# Reading a Nanobody Interface Against a SWIM-Type Domain Protein from Macrococcus

The target is a SWIM-type domain-containing protein from Macrococcus, and the binder is a nanobody. Both are numbered sequentially along the chains shown.

Target sequence: MNWRSYFKPIILERGKMYCEDDLVEVTYIDKTSINTIVYGTEDYEVEIENIDTDDMTMICDCPYALNDNYCKHIAASMMVFEELEGTVQKTNKKKQNKN

Starting nanobody, the first baseline: QVQLVESGGGSVQAGGSLRLSCAASGSTFNIVVMGWYRQAPGKQRELVAAIFSSGRTYYADFVKGRFTISRDNAKNTVYLQMNSLKPEDTAVYYCKAKKRGSLGPGQPEKYWGQGTQVTVSS

Predicted structure:
Amino acid sequence: MNWRSYFKPIILERGKMYCEDDLVEVTYIDKTSINTIVYGTEDYEVEIENIDTDDMTMICDCPYALNDNYCKHIAASMMVFEELEGTVQKTNKKKQNKN
Amino acid sequence: QVQLVESGGGSVQAGGSLRLSCAASGSTFNIVVMGWYRQAPGKQRELVAAIFSSGRTYYADFVKGRFTISRDNAKNTVYLQMNSLKPEDTAVYYCKAKKRGSLGPGQPEKYWGQGTQVTVSS
């Protein structure tokens, strides 16, 4: 996955903190998609589709994302996706905890 | 391609109301969010309100319950009901739509209307 390159380093760090604080609730996940609710001062919905394709889309209803920026809520949701899909792909009991 | 046409702008006295409309035409089937932005002279464009295909809405803090965004899916039209208007609301109001699709990885296709002027006199 090359998705981290779209985000500023500080945004990635903030997204990581959301994941570490268990503030990302998964509402849907499959092999290429994840939908979440990300909890904070305000709660925001995230929808990410077609992961690992040229048609990947990343949508969040927070104001920063509505202004066409890559937000911490999307970053947090991608980190959760990697953890959950990486865990499924690594059935040999290797836990993938992304920082 | 999507075309957005705003209407409903005009002049009104403070405390008055206006209803803006944004009609979408063309390939509208994958629009995932539509919203209203405004730009006053010499200021940056700012988000006012948005509505998602799910029905979920967003309002900027300065709206304070004075504006309501809604959608008529049959007409592919989004409305902004603007009540209790203040002189500070004077701006060009732009409609924006985002489609699911790619202009590049991670970014949906984006479309802007040409804007409609709202003028609120004290």

Every structure and every outcome below is computed by structure prediction; none has been measured.

## Tyrosine 58 to threonine

Problem: Tyr58 sits in CDR2 of the nanobody. What happens when this large aromatic residue becomes a small polar one?

Solution: The substitution is predicted to be advantageous, and the mutant becomes the new baseline. Tyr58 rests against the target's Pro63 and Leu66. Thr58 keeps both neighbors and adds a side-chain hydrogen bond to the backbone of Asp61. The likely reason is that threonine is small enough to sit close while still offering a polar group. Elsewhere, the binder's Pro108 also gains contact with the target's Thr57.

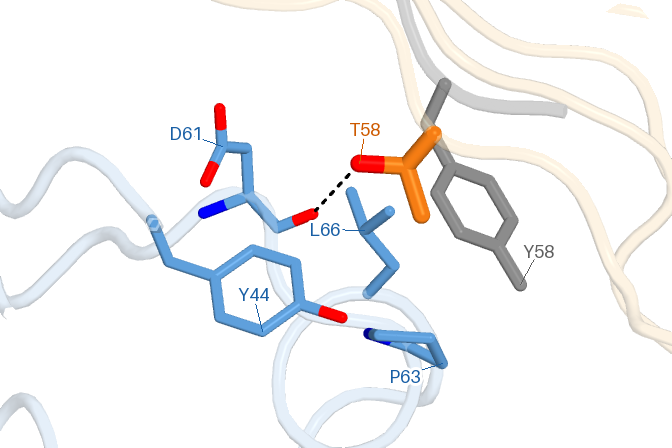
Tyrosine 58 to threonine, with the old side chain in gray, the new one in orange and the target's Tyr44, Asp61, Pro63 and Leu66 in blue. In every panel, a dashed line is a polar contact in that particular model; some don't hold up in repeat predictions, and the text doesn't count them.

## Glutamine 107 to phenylalanine

Problem: Gln107 lies in CDR3. How does the interface respond when its polar side chain is replaced by an aromatic ring?

Solution: Predicted affinity decreases sharply, so the baseline stays as it is. In the baseline, Gln107 touches the target's Tyr70 and hydrogen-bonds to it. The mutant's complex is not modelled with enough certainty to read any new contacts for Phe107. A plausible inference is that a bulky ring suits this spot less well than a slimmer polar chain.

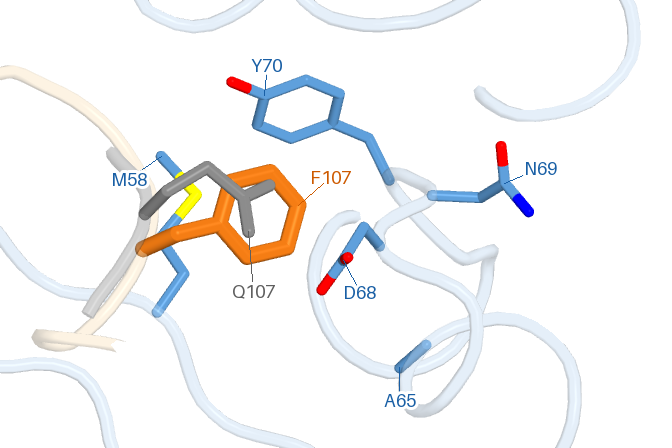
Glutamine 107 to phenylalanine, shown with the target's Met58, Ala65, Asp68, Asn69 and Tyr70.

## Proline 108 to leucine with lysine 110 to proline

Problem: Both residues are in CDR3. What do the two substitutions do when made together?

Solution: The pair is expected to hurt binding badly, and neither change is kept. Beforehand, Pro108 lies against the target's Thr57 and Ile59, while Lys110 makes only slight contact with Asp68. The mutant gives no dependable picture of either new side chain. Losing a positive charge near acidic Asp68 may contribute, but this double mutant cannot divide the blame between its two changes.

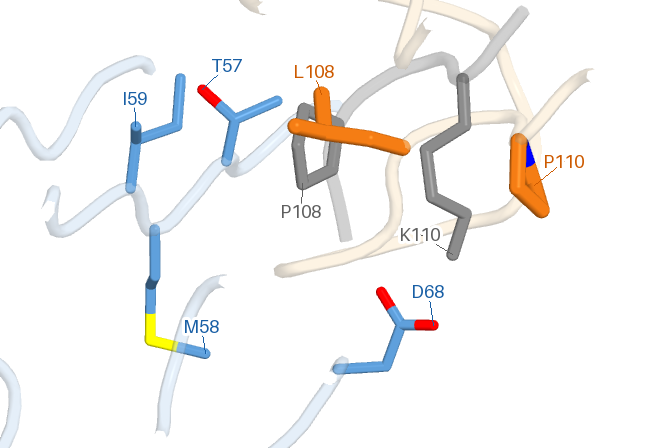
Proline 108 to leucine and lysine 110 to proline, shown with the target's Thr57, Met58, Ile59 and Asp68.

## Valine 32 to threonine with glycine 106 to isoleucine

Problem: Val32 is in CDR1 and Gly106 in CDR3. One substitution adds polarity, the other adds bulk. What is their joint effect?

Solution: The modelled interface deteriorates severely, and the baseline is unchanged. Val32 normally meets the target's Ile59, and Gly106 forms a backbone-to-backbone hydrogen bond with Met58. Neither contact can be traced in the mutant, whose placement is too uncertain. Bulk at the glycine position could be disruptive, but that is only an inference, and the two effects remain entangled.

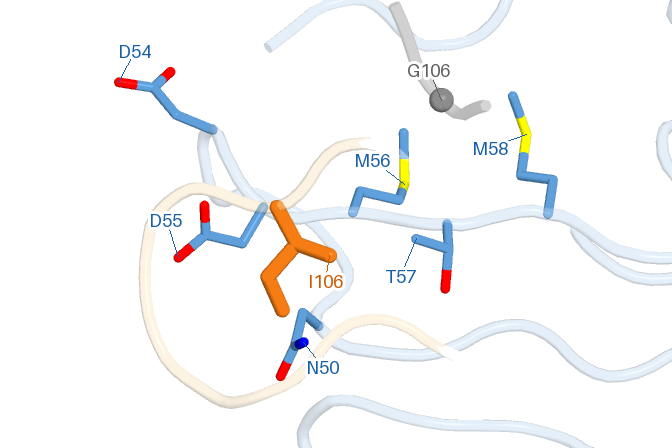
Glycine 106 to isoleucine, with the mutant laid onto the earlier design's pose, beside the target's Asn50, Asp54, Asp55, Met56, Thr57 and Met58.

## Lysine 110 to proline

Problem: This CDR3 substitution now stands alone, with Pro108 left in place. What does it do by itself?

Solution: It is predicted to be highly damaging, and Lys110 remains in the baseline. This one change is therefore enough to cause a large predicted loss, though the effect of leucine at 108 is still unknown. Lys110 only grazes the target's Asp68 here, so its contacts explain little of the damage. Proline removes the positive charge and also stiffens the chain; either could matter, and the mutant's uncertain model cannot say which.

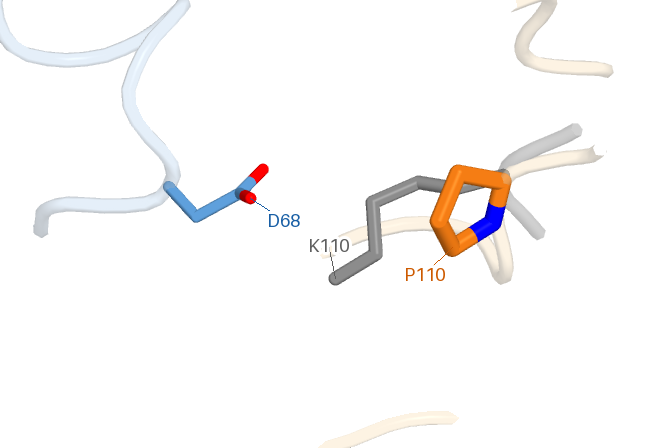
Lysine 110 to proline, shown with the target's Asp68.

## Arginine 100 to glycine

Problem: Arg100 is a long, charged CDR3 residue. What follows when its side chain is removed altogether?

Solution: The substitution is predicted to impair binding, and it is not carried forward. Arg100 forms salt bridges with the target's Glu47 and Glu49. Gly100 has no side chain to replace them and comes only marginally near Ile59. The binder's Leu103 picks up contacts with Met58 and Asp68, while Lys98, Ser102 and Pro105 each lose one. The lost charge pairing is the likeliest reason for the decline.

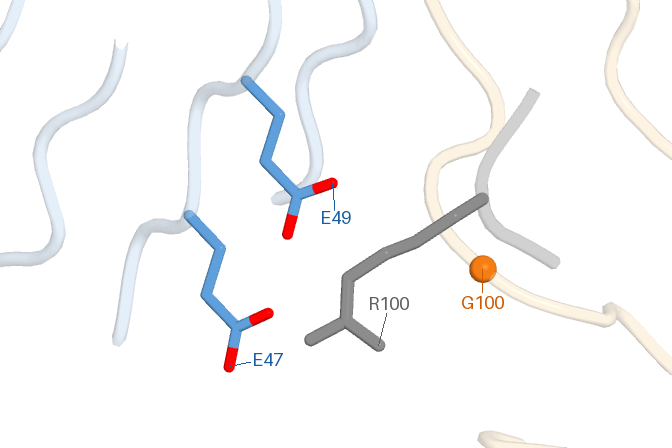
Arginine 100 to glycine, shown with the target's Glu47 and Glu49.

## Valine 32 to methionine

Problem: Val32 in CDR1 is small and hydrophobic. What does a longer hydrophobic side chain do in its place?

Solution: Predicted affinity decreases, and valine stays. In the baseline, Val32 sits against the target's Ile59. Where Met32 goes is unclear, because the mutant's complex is not predicted with confidence. Since both residues are hydrophobic, the extra length is a reasonable suspect, but no more than that.

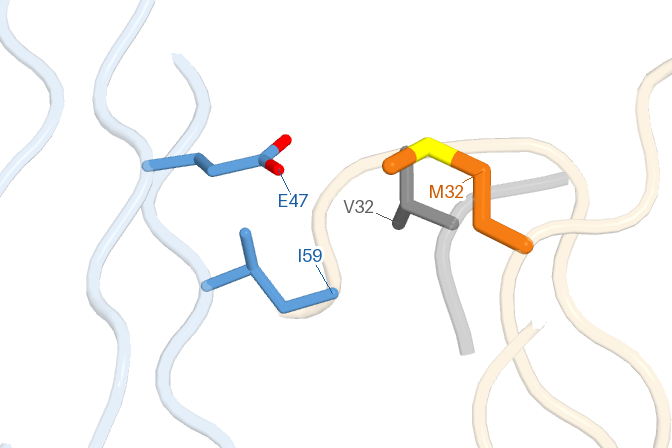
Valine 32 to methionine, shown with the target's Glu47 and Ile59.

## Arginine 56 to leucine

Problem: Arg56 is a charged CDR2 residue. Can an uncharged, hydrophobic one take its place?

Solution: It is expected to hurt a great deal, so Arg56 is retained. This arginine does several jobs: it forms salt bridges with the target's Glu45 and Asp61, lies against Glu45, and hydrogen-bonds through its side chain to the backbone of Asp43. Leucine can supply neither charge nor hydrogen bonds from its side chain, which probably accounts for much of the loss. The mutant's own contacts cannot be read reliably.

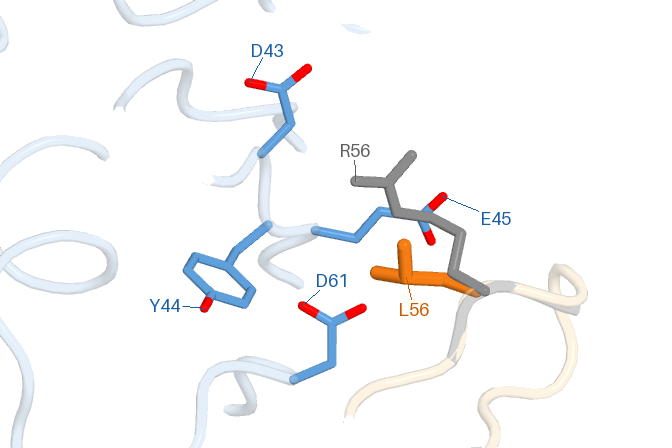
Arginine 56 to leucine, with the mutant laid onto the earlier design's pose, beside the target's Asp43, Tyr44, Glu45 and Asp61.

## Lysine 98 to methionine

Problem: Lys98 is another charged CDR3 residue. What happens when its charge is traded for a hydrophobic side chain of similar length?

Solution: The substitution is predicted to improve binding, and the baseline now carries Met98. On paper the exchange looks costly: Lys98 has a salt bridge with the target's Asp68 and a side-chain hydrogen bond to the backbone of Ala65, whereas Met98 only brushes Ile59 and Leu66. Pro108 also lets go of Thr57. The contacts do not explain this gain; they show only that a listed salt bridge is not always worth keeping.

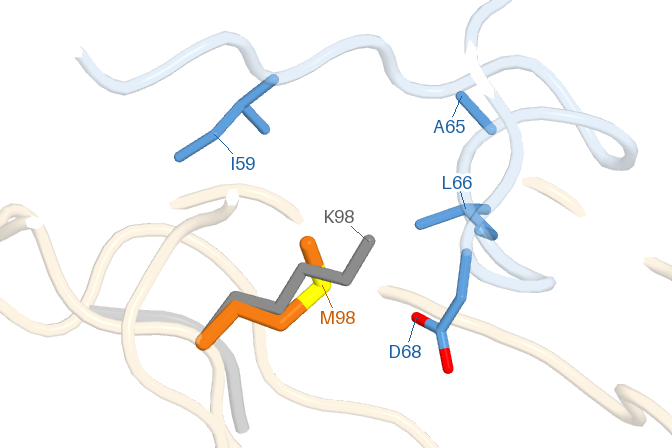
Lysine 98 to methionine, shown with the target's Ile59, Ala65, Leu66 and Asp68.

## Valine 32 to leucine

Problem: Leucine is only slightly larger than valine. How does CDR1 position 32 take this smaller step in size?

Solution: The modelled interface deteriorates, and Val32 stays in the baseline. Leu32 still reaches the target's Ile59, so the main contact survives. What disappears is a hydrogen bond between the binder's Ser54 and Glu45. As with methionine, the added size may fit less comfortably, though the contacts give only indirect support for that.

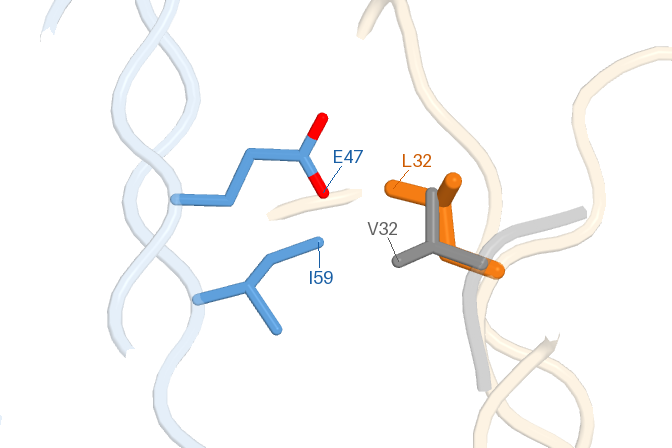
Valine 32 to leucine, shown with the target's Glu47 and Ile59.

## Arginine 100 to lysine

Problem: This CDR3 substitution keeps the positive charge but changes the group that carries it. Is charge alone enough?

Solution: Predicted affinity decreases, and Arg100 is kept. Arg100 bridges both Glu47 and Glu49 of the target; Lys100 rests against Glu49 and keeps only that salt bridge. Losing one of two charge pairings is a sensible explanation in this baseline.

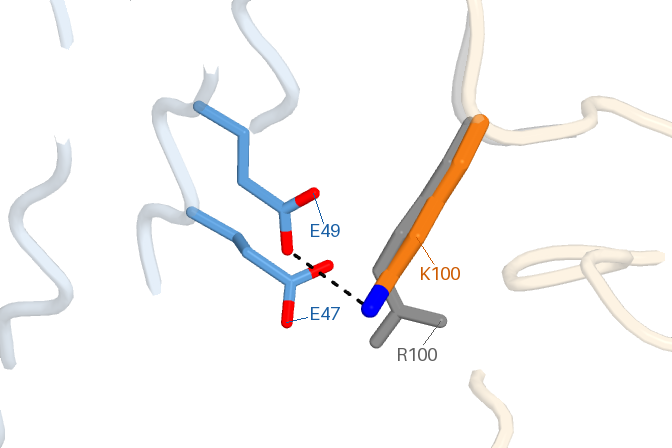
Arginine 100 to lysine, shown with the target's Glu47 and Glu49.

## Proline 105 to leucine

Problem: Pro105 in CDR3 is compact and rigid. What does a larger, more flexible hydrophobic residue do there?

Solution: The substitution is predicted to be advantageous, and Leu105 joins the baseline. Both residues touch the target's Tyr6, and both hydrogen-bond to Tyr70 through their own backbone. With the direct contacts unchanged in kind, leucine may simply cover Tyr6 better, which is an inference from its size. Nearby, the binder's Phe52 exchanges contact with Cys60 for contact with Glu45.

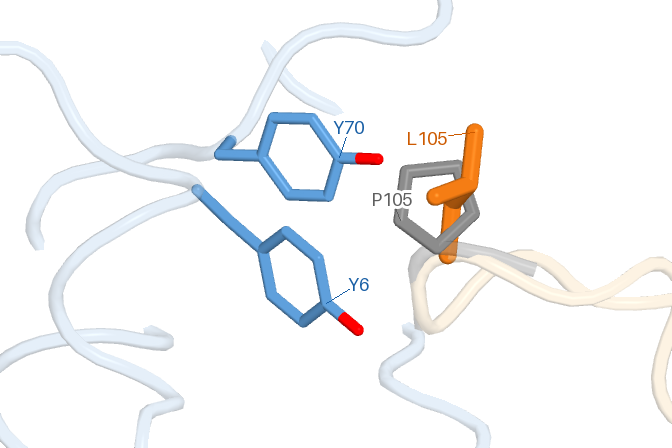
Proline 105 to leucine, shown with the target's Tyr6 and Tyr70.

## Threonine 58 to tyrosine

Problem: The first substitution is now reversed in the current baseline. Does the CDR2 position respond as it did before?

Solution: The reversal is predicted to impair binding, so Thr58 stays. Tyr58 keeps contact with the target's Pro63 but loses Leu66 and the hydrogen bond to the backbone of Asp61. A new hydrogen bond from the side chain of Lys96 to the backbone of Leu66 does not make up for it. Again, the small polar side chain appears to suit this spot better than the large ring.

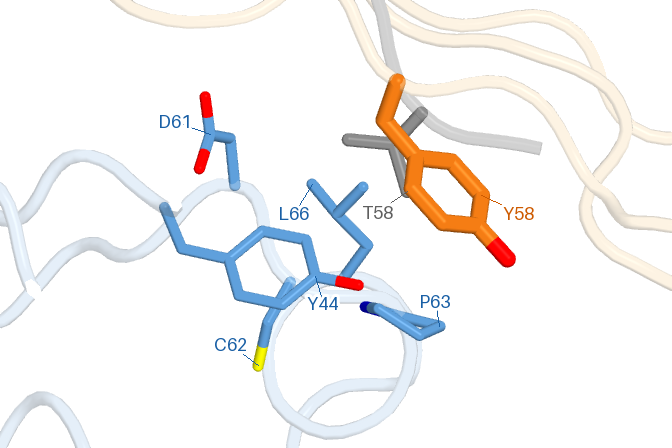
Threonine 58 to tyrosine, shown with the target's Tyr44, Asp61, Cys62, Pro63 and Leu66.

## Glutamine 107 to phenylalanine, in the current baseline

Problem: The surroundings have changed since this CDR3 substitution was first made. Has its effect changed too?

Solution: It is still expected to hurt, though less drastically than before, and Gln107 remains. This time the contacts are readable: Phe107 lies against the target's Tyr70 but no longer hydrogen-bonds to it. Phe52 gains Leu66 and loses Glu45, and Ser54 and Ser102 each lose a contact. An aromatic ring still seems a poor exchange for glutamine.

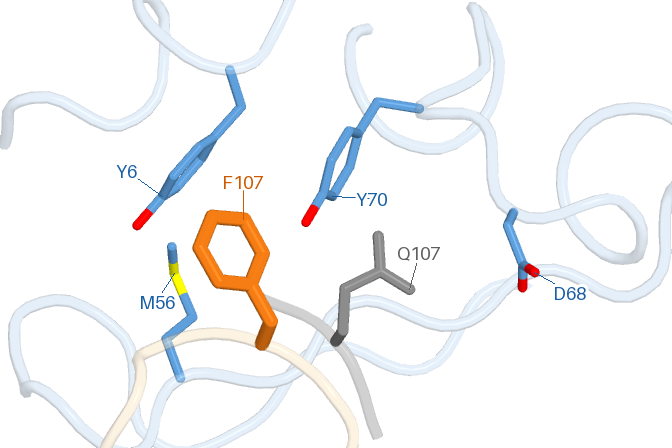
Glutamine 107 to phenylalanine in the later baseline, shown with the target's Tyr6, Met56, Asp68 and Tyr70.

## Glutamine 107 to tryptophan

Problem: Tryptophan is aromatic like phenylalanine, but it can also hydrogen-bond. How does it fare at position 107?

Solution: It is predicted to be severely damaging, and the baseline holds. Yet Trp107 keeps the hydrogen bond to the target's Tyr70 and touches Asp68 and Asn69 as well. The hydrogen bond alone therefore cannot be what makes glutamine suitable. Excess bulk is the more likely problem: Leu105 loses Tyr6, and Phe52 loses Glu45.

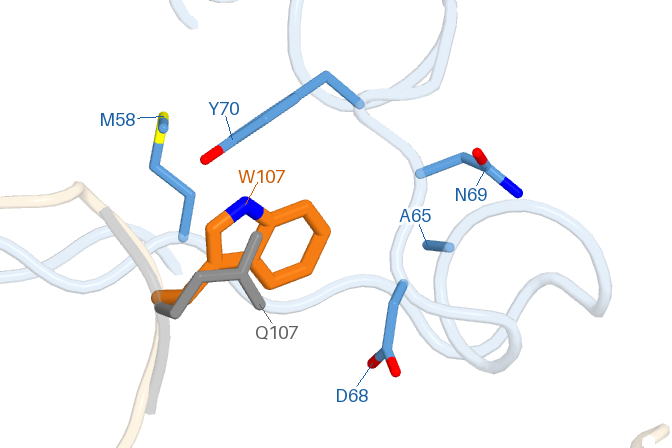
Glutamine 107 to tryptophan, shown with the target's Met58, Ala65, Asp68, Asn69 and Tyr70.

## Phenylalanine 52 to leucine with arginine 100 to lysine

Problem: Phe52 is in CDR2 and Arg100 in CDR3. What happens when both change at once?

Solution: The modelled interface improves, and both substitutions enter the baseline. Leu52 keeps the target's Glu45 and Asp61 but gives up Ile59. Lys100 now bridges both Glu47 and Glu49, unlike in the earlier single mutant. A smaller side chain at 52 may suit the site, but that change is never tested alone, so the credit belongs to the pair.

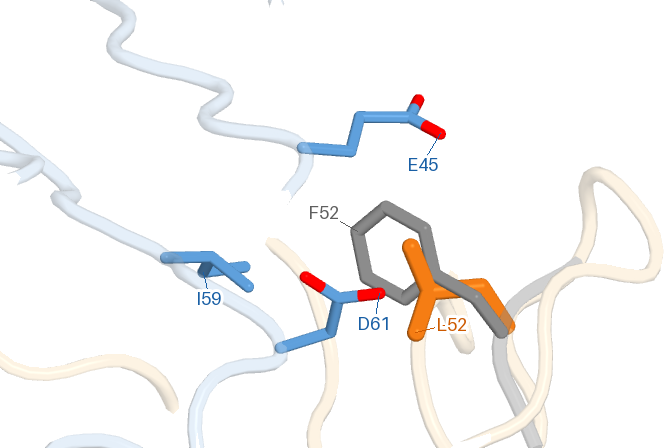
Phenylalanine 52 to leucine, shown with the target's Glu45, Ile59 and Asp61.

## Leucine 52 to tyrosine

Problem: Position 52 in CDR2 receives an aromatic ring again, now with a hydroxyl group. What does it do?

Solution: Predicted affinity decreases greatly, and Leu52 is kept. Tyr52 touches more of the target than leucine does, reaching Glu47 and Ile59 as well as Glu45 and Asp61. More contacts do not mean a better prediction here; the ring's size is a possible cause.

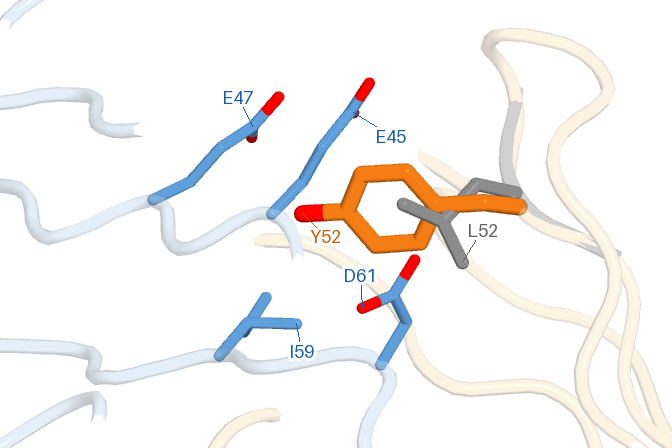
Leucine 52 to tyrosine, shown with the target's Glu45, Glu47, Ile59 and Asp61.

## The overall best design

The best design combines Leu52, Thr58, Met98, Lys100 and Leu105. Its predicted affinity is far higher than the starting nanobody's, although its modelled interface earns only moderate confidence.

Final nanobody: QVQLVESGGGSVQAGGSLRLSCAASGSTFNIVVMGWYRQAPGKQRELVAAILSSGRTTYADFVKGRFTISRDNAKNTVYLQMNSLKPEDTAVYYCKAMKKGSLGLGQPEKYWGQGTQVTVSS

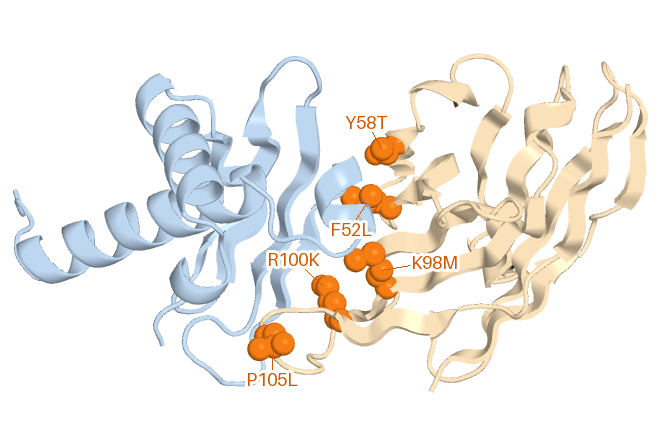
The whole final complex, with the target in pale blue, the binder in pale orange and the side chains that differ from the start as orange spheres.

## What this target wants from a binder

The predictions favor positive charge facing the target's acidic patch. Arg56 serves Glu45 and Asp61, and leucine there is costly. Position 100 needs a basic residue for Glu47 and Glu49; lysine is favored only alongside Leu52, and glycine is disfavored. Lys110, near Asp68, should not become proline. Charge is not welcome everywhere, however: methionine is preferred to lysine at 98.

Size matters as much. Valine at 32, facing Ile59, is preferred to leucine or methionine. Threonine at 58 outperforms tyrosine in both baselines, meeting Pro63, Leu66 and the backbone of Asp61. Leucine at 105 is favored over proline beside Tyr6. Glutamine at 107 suits Tyr70 better than phenylalanine or tryptophan, and leucine at 52 is favored over tyrosine.

The predictions therefore advise against large aromatic rings at 52, 58 and 107, even where they add contacts. Some questions stay open: threonine at 32, isoleucine at 106, leucine at 108 and the switch from phenylalanine to leucine at 52 are each seen only in combination.